# Substitutions in a nanobody against an HTH cro/C1-type domain-containing protein

The target is an HTH cro/C1-type domain-containing protein from Gammaproteobacteria, and the binder is a nanobody.

Target sequence: MKGFFPVQCTTTLHKIGLLVKEARLRLSIRQVDLAEQADISLRAVRHIEAGNAEGVSLRDFMMALFTLGITDRVFQSLNEDPAFTSRFLDTAGDKRVRLPKSRSEDF

Starting nanobody, the first template: QVQLQESGGGLVQAGGSLRLSCAASGTRFIPLLMGWYRQAPGKEREFVAAINIEGNTEYADSVKGRFTISRDNAKNTVYLQMNSLKPEDTAVYYCAVSLRPGRTPDEMDYWGQGTQVTVSS

Every structure and every change in binding described here comes from a computer model's predictions, not from laboratory measurement. Residues are numbered sequentially along each chain.

## p.Phe29Lys with p.Glu54Val

In which direction does pairing p.Phe29Lys in CDR1 with p.Glu54Val in CDR2 push predicted binding? Sharply downward, so the template stays as it is. In the template, binder Phe29 packs against target Asp33, Glu36 and Gln37, while binder Glu54 hydrogen-bonds to target Thr71 and its backbone, despite sitting near the like-charged Asp72. The model finds no reliable placement for either new side chain. Valine cannot make Glu54's side-chain hydrogen bonds, which may contribute, but the pair cannot be separated.

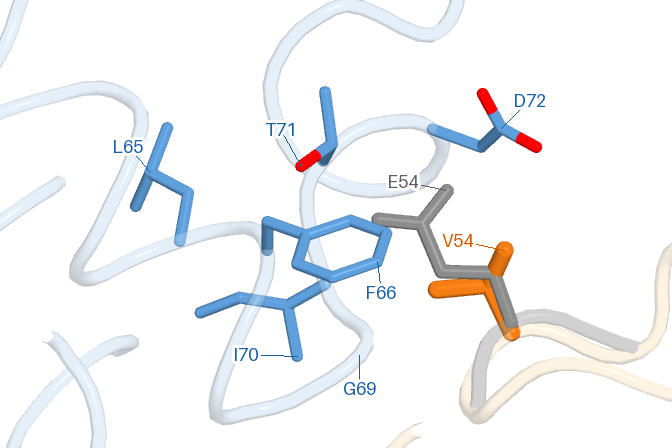
Close-up of p.Glu54Val laid onto the earlier design's pose, with the old side chain gray, the new one orange, and target residues including Phe66, Gly69, Thr71 and Asp72 blue. Throughout, dashed lines are the polar contacts of just the one model drawn; only those that persist from model to model count as bonds in the text.

## p.Arg28Lys

What is the predicted binding outcome of p.Arg28Lys, in CDR1? A reduction; Arg28 stays. Binder Arg28 forms a salt bridge with target Asp33 and packs on it, although target Arg30, also positive, is close by. Lys28 keeps the positive charge, yet only the unfavourable closeness to Arg30 remains in the model. The loss of the Asp33 contacts probably explains the drop.

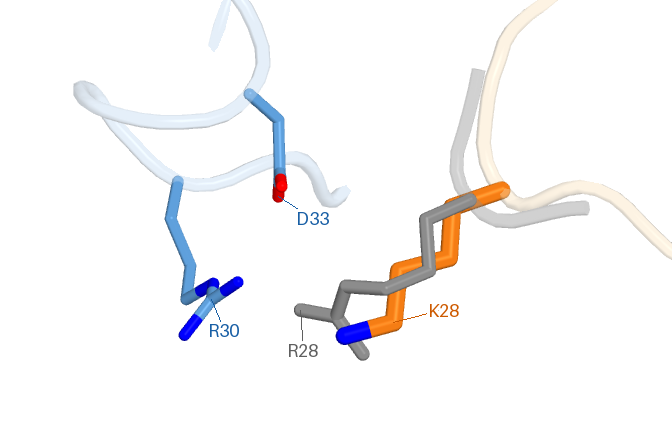
Close-up of p.Arg28Lys with target Arg30 and Asp33.

## p.Phe29Lys with p.Leu32Asn

I'm sorry to bother you, but could you say whether p.Phe29Lys together with p.Leu32Asn, both in CDR1, is predicted to be favourable for binding the target? No, strongly unfavourable, and the template is kept. It has binder Phe29 against target Asp33, Glu36 and Gln37, and binder Leu32 against target Gln37 and Thr67. Neither replacement settles into a dependable modelled position. Both swaps give up hydrophobic surface, a possible cause, but the result does not show which one matters more.

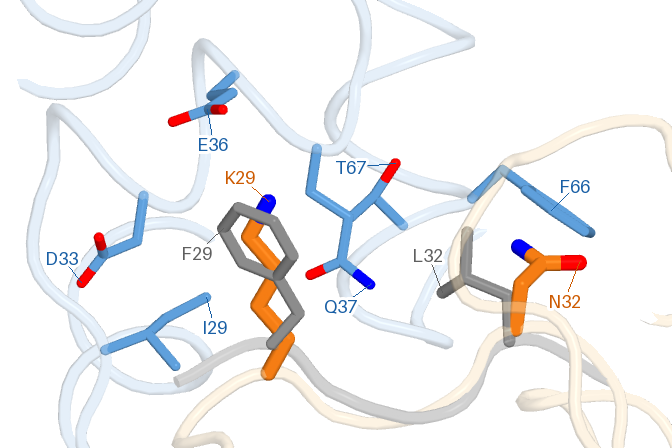
Close-up of p.Phe29Lys and p.Leu32Asn laid onto the earlier design's pose, with target residues including Asp33, Glu36, Gln37 and Thr67.

## p.Arg28Glu

Is the target predicted to be bound less tightly after p.Arg28Glu in CDR1? Yes, much less tightly, so Arg28 remains in the template. There it pairs its positive charge with target Asp33. Glu28 is negative, and the model cannot place it with confidence. Repulsion between Glu28 and Asp33 is a likely reason.

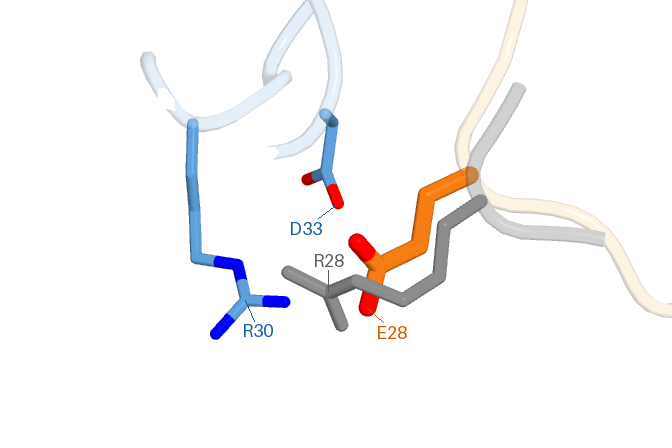
Close-up of p.Arg28Glu laid onto the earlier design's pose, with target Arg30 and Asp33.

## p.Ile30Val with p.Leu32Phe

In which direction do p.Ile30Val and p.Leu32Phe, two CDR1 substitutions made together, push predicted binding? Steeply downward; neither is carried forward. Binder Ile30 packs on target Leu27 and Ile29, and its backbone hydrogen-bonds to target Gln37. Binder Leu32 touches target Gln37 and Thr67. Both new residues lack a trustworthy modelled placement. Both are still hydrophobic, so a change in size may be at fault, though the step cannot say at which position.

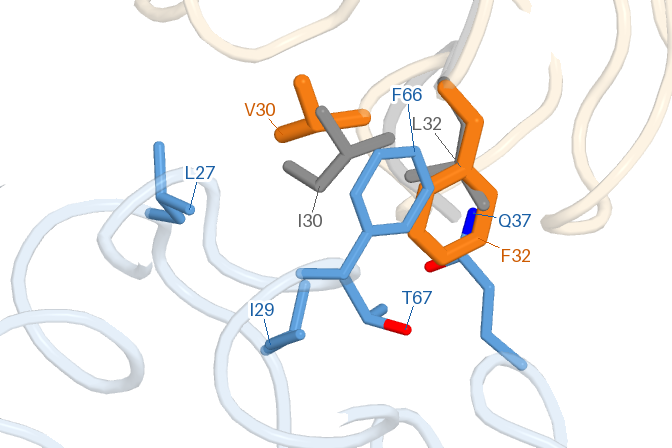
Close-up of p.Ile30Val and p.Leu32Phe laid onto the earlier design's pose, with target residues including Leu27, Ile29, Gln37 and Thr67.

## p.Glu54Asn

What is the predicted binding outcome of p.Glu54Asn, in CDR2? An improvement, and Asn54 enters the template. Glu54 hydrogen-bonds to target Thr71 and its backbone, but lies near the negative Asp72. The Asn54 side chain bonds to the backbone of target Phe66, Ile70 and Thr71, and to Thr71 itself, while still packing on Gly69. Elsewhere, binder Ile30 gains contact with target Thr67. Removing a negative charge near Asp72 while keeping a polar group plausibly helps.

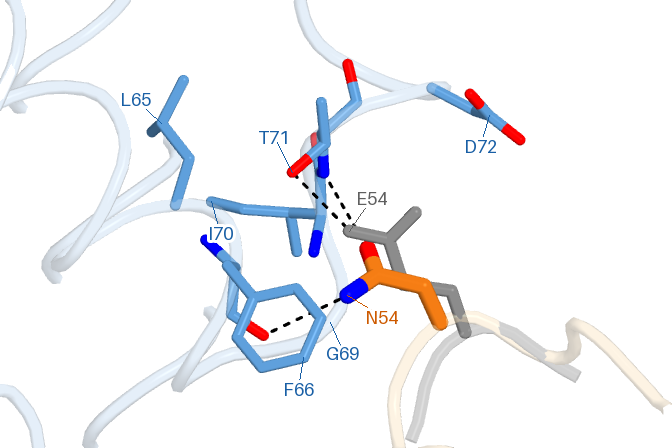
Close-up of p.Glu54Asn with target residues including Phe66, Gly69, Ile70, Thr71 and Asp72.

## p.Arg28Ile

I'm sorry to bother you again, but is p.Arg28Ile, in CDR1, predicted to be a favourable change on the Asn54 template? No, very unfavourable; Arg28 is retained. Arg28 packs on target Asp33, close to target Arg30. Ile28 instead packs on target Ile29, and the whole binding pose shifts. An uncharged side chain cannot offer Asp33 a matching charge, which probably costs more than the new hydrophobic contact returns.

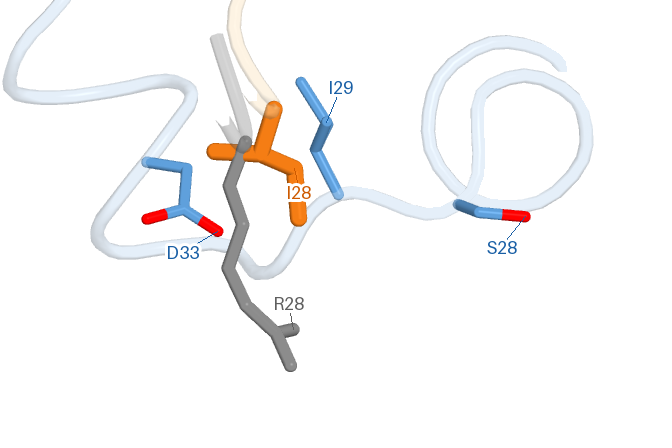
Close-up of p.Arg28Ile with target Ser28, Ile29 and Asp33.

## p.Ile53Leu with p.Asn54Glu

Is the target predicted to be bound less tightly when p.Ile53Leu and p.Asn54Glu are made together in CDR2? Yes, less tightly, so Ile53 and Asn54 stay. Leu53 exchanges Ile53's contact with target Phe66 for one with Leu68, keeping Gly69. Glu54 bonds to the backbone of target Thr71 and Asp72, but no longer to that of Phe66 or Ile70. The pose shifts, and binder Ile30 loses target Thr67. Glu54's negative charge beside Asp72 may contribute, though Leu53 could share the blame.

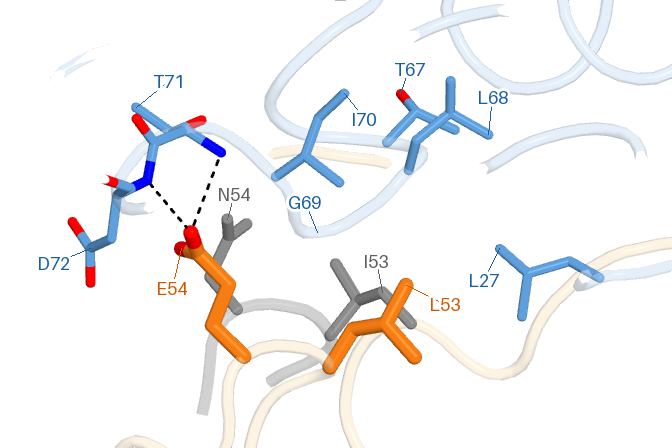
Close-up of p.Asn54Glu and p.Ile53Leu with target residues including Leu68, Gly69, Thr71 and Asp72.

## p.Asn54Tyr

In which direction does p.Asn54Tyr, in CDR2, push predicted binding? A long way down; Asn54 is kept. The template's Asn54 hydrogen-bonds along the target backbone at Phe66, Ile70 and Thr71, and packs on Gly69. Tyr54 has no confidently modelled position. Tyrosine can also hydrogen-bond, so its much larger size is the more likely obstacle.

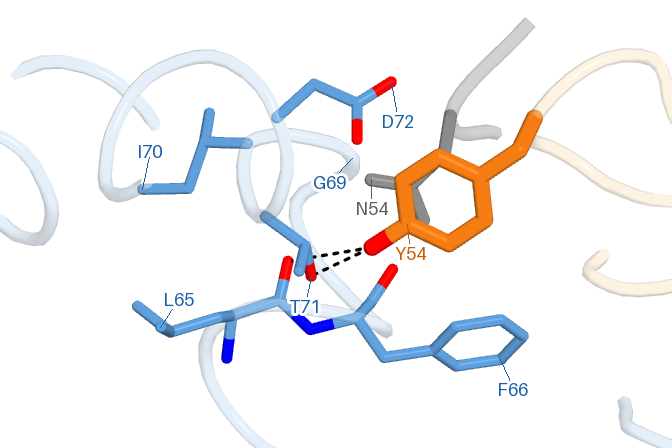
Close-up of p.Asn54Tyr with target residues including Phe66, Gly69, Ile70 and Thr71.

## p.Ser98Gly

What is the predicted binding outcome of p.Ser98Gly, in CDR3? No meaningful shift, and the template keeps Ser98. Neither Ser98 nor Gly98 holds a steady contact with the target. Removing a small side chain that does not touch the partner would be expected to matter little.

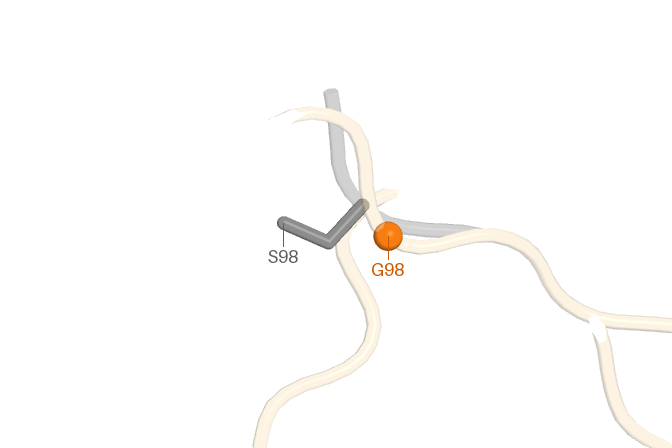
Close-up of p.Ser98Gly, with no target residue near enough to be drawn.

## p.Asn56Tyr with p.Leu99Phe

Could you kindly say whether p.Asn56Tyr in CDR2, joined by p.Leu99Phe in CDR3, is predicted to favour binding the target? Yes, favourable, and both enter the template. The contacts do not explain why. Position 56 has no steady target contact before or after, and the backbone of residue 99 hydrogen-bonds to target Gln37 in both versions. The gain belongs to the pair until something separates them.

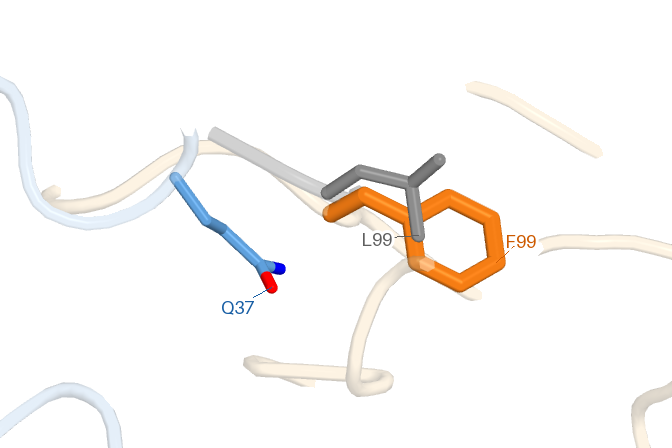
Close-up of p.Leu99Phe with target Gln37.

## p.Asn54Gly

Is the target predicted to be bound less tightly after p.Asn54Gly in CDR2? Yes, less tightly; Asn54 remains. It hydrogen-bonds to target Thr71 and to the backbone of Phe66, Ile70 and Thr71, and packs on Phe66 and Gly69. Gly54 retains only a faint touch on Gly69. With no side chain, glycine cannot replace those hydrogen bonds, the likely reason for the loss.

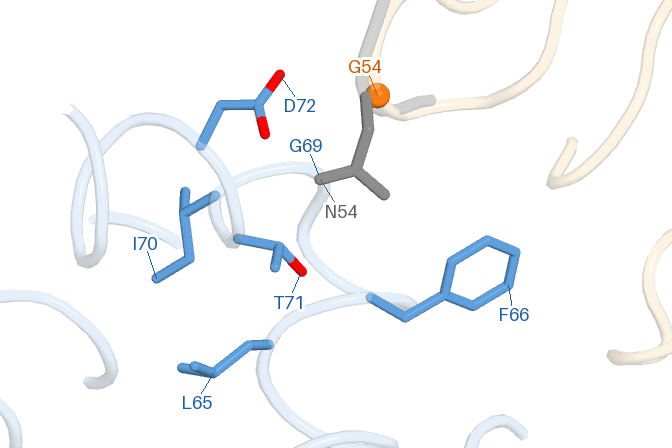
Close-up of p.Asn54Gly with target residues including Phe66, Gly69, Ile70 and Thr71.

## p.Phe99Pro

In which direction does p.Phe99Pro, in CDR3, push predicted binding? Downward, so Phe99 stays. The backbone bond from residue 99 to target Gln37 survives, but the pose shifts around it. Binder Phe29 loses target Glu36 and Gln37, and Leu32 loses Gln37. In exchange, Ile30 reaches Gln37, while Leu33 and Asn52 reach target Phe107. Losing the aromatic side chain may unsettle the arrangement, though its own target contact does not show how.

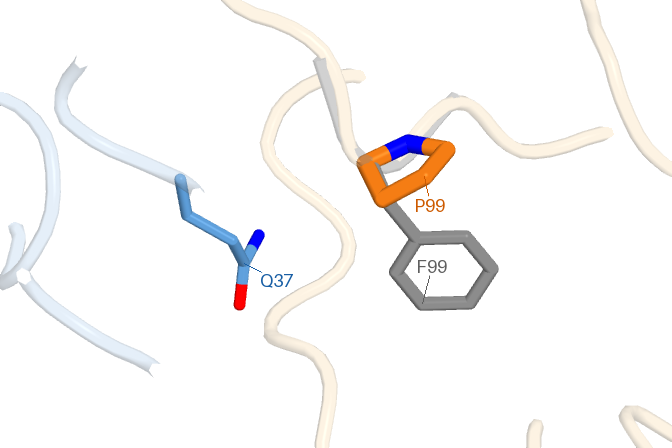
Close-up of p.Phe99Pro, the old binder laid onto the new pose, with target Gln37.

## p.Phe99Ser

What is the predicted binding outcome of p.Phe99Ser at the same CDR3 position? A reduction; the template keeps Phe99. Again the backbone bond to target Gln37 persists while the pose moves. Binder Phe29 leaves Glu36 and Gln37, and Ile30 trades Thr67 for Gln37. Binder Leu33 and Asn52 gain target Phe107. Small, polar serine also lacks the aromatic bulk of Phe99, which may be what the pose misses.

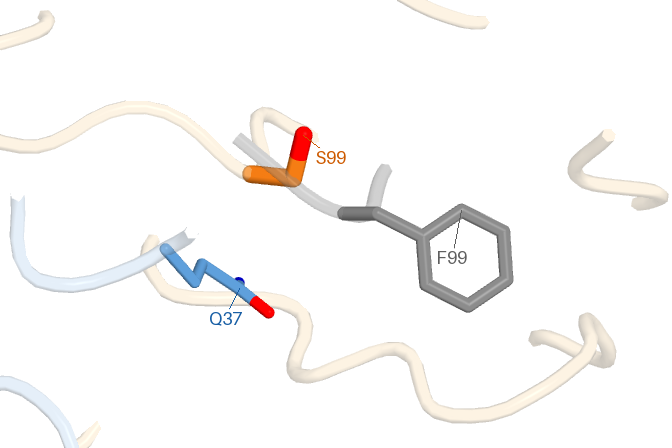
Close-up of p.Phe99Ser with target Gln37.

## p.Leu32Gln

Would p.Leu32Gln, in CDR1, be a favourable change for predicted binding to the target? Yes, favourable, and Gln32 joins the template. Leu32 packs on target Gln37 and Thr67. Gln32 gives up Gln37 but keeps Thr67, adding a side-chain hydrogen bond to its backbone. Nearby, binder Ile53 trades target Phe66 for Leu68, Pro101 gains Phe66, and Ile30 loses Thr67. The polar side chain's new hydrogen bond probably contributes to the gain.

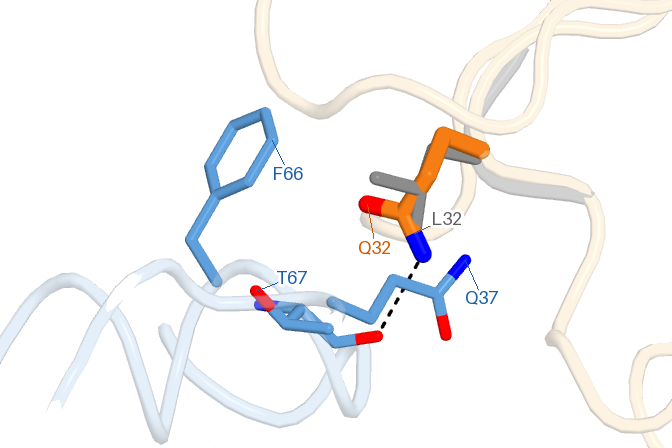
Close-up of p.Leu32Gln with target Gln37, Phe66 and Thr67.

## p.Arg28Ile on the Gln32 template

Is the target predicted to be bound less tightly when p.Arg28Ile is made in this newer CDR1 setting? Yes, less tightly, and Arg28 is kept. Arg28 has its salt bridge with target Asp33, with Arg30 nearby. Ile28 still packs on Asp33 but, being uncharged, cannot form the salt bridge. That loss is the likely cause.

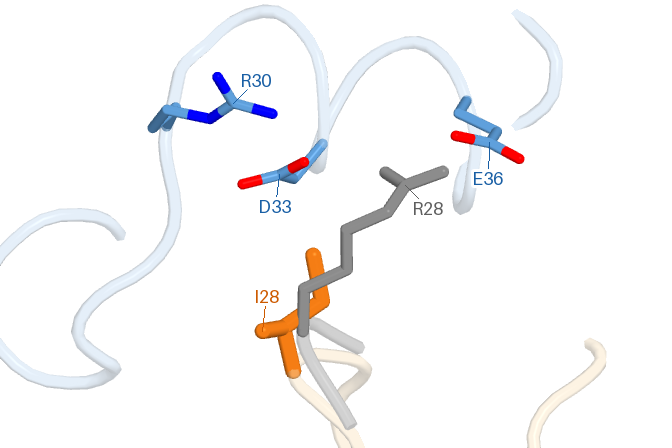
Close-up of p.Arg28Ile with target Arg30, Asp33 and Glu36.

## p.Gly102Leu

In which direction does p.Gly102Leu, in CDR3, push predicted binding? Downward; Gly102 stays. Gly102 makes only a marginal contact with target Phe66, and Leu102 makes no steady one. The extra bulk may fit poorly here, but so small a contact change does not really explain the result.

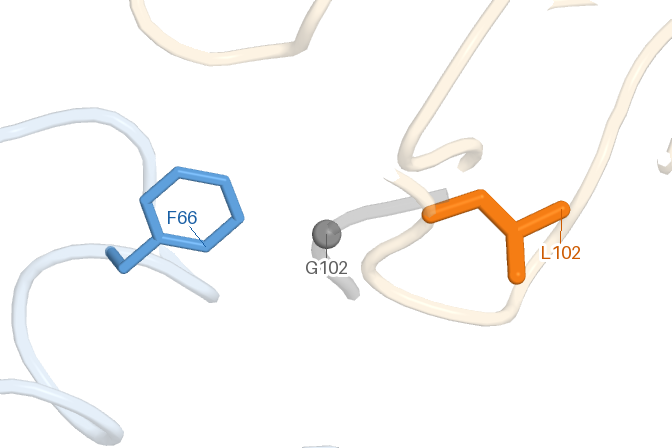
Close-up of p.Gly102Leu with target Phe66.

## p.Phe29Ile with p.Ile53Thr

What is the predicted binding outcome of p.Phe29Ile in CDR1 combined with p.Ile53Thr in CDR2? A large reduction, and neither is carried forward. Phe29 packs on target Glu36 and Gln37, and Ile53 on target Thr67, Leu68 and Gly69. In a different pose, Ile29 packs on target Leu27, Ile29, Gln37 and Thr67, while Thr53 has no steady contact. Threonine's smaller hydrophobic surface may contribute, but the two effects remain tangled.

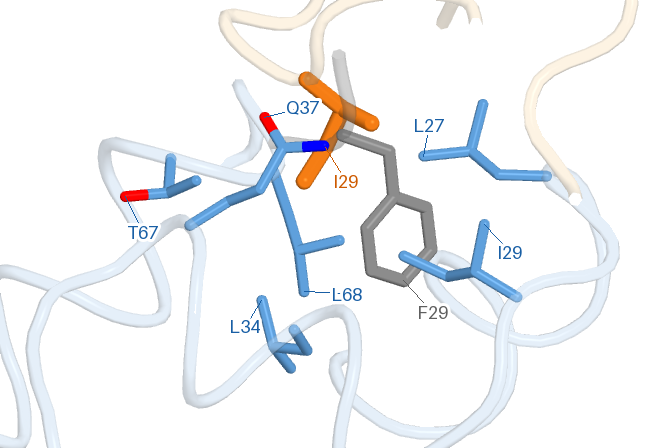
Close-up of p.Phe29Ile, the old binder laid onto the new pose, with target residues including Leu27, Ile29, Gln37 and Thr67.

## The overall best design

The best design is the template carrying p.Leu32Gln, p.Glu54Asn, p.Asn56Tyr and p.Leu99Phe. It is predicted to bind far better than the starting nanobody, with a confidently modelled interface.

Final nanobody: QVQLQESGGGLVQAGGSLRLSCAASGTRFIPQLMGWYRQAPGKEREFVAAININGYTEYADSVKGRFTISRDNAKNTVYLQMNSLKPEDTAVYYCAVSFRPGRTPDEMDYWGQGTQVTVSS

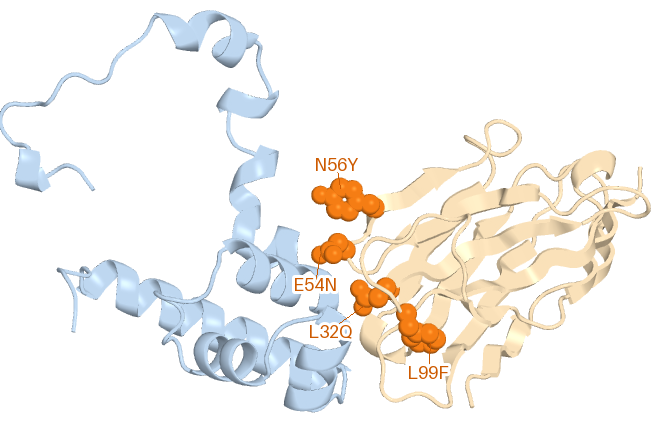
The whole final complex, with the target pale blue, the binder pale orange, and the side chains that differ from the start shown as orange spheres.

## What this target wants from a binder

The predictions favour arginine at binder position 28, facing target Asp33. Lysine, glutamate and isoleucine all do worse there, so positive charge seems useful but not sufficient.

At position 54, they favour a compact polar side chain that can hydrogen-bond along target Phe66, Ile70 and Thr71. Asparagine does best. Glycine lacks the reach, tyrosine is probably too large, and glutamate brings negative charge near Asp72. Valine also fares badly, but only alongside a second substitution.

At position 32, glutamine is favoured for its hydrogen bond to the backbone of target Thr67. Asparagine and phenylalanine appear only in losing pairs, so neither is judged alone.

Phenylalanine at position 99 is preferred over proline and serine, even though all three keep the backbone bond to target Gln37. Its advantage over leucine is not isolated from Tyr56, whose own value remains open.

Hydrophobic Phe29, Ile30 and Ile53 contribute contacts in the final model, and the predictions give no reason to replace them. The evidence is softer, because each was changed only in combination. At position 102, they favour glycine over leucine, while position 98 appears tolerant of glycine or serine.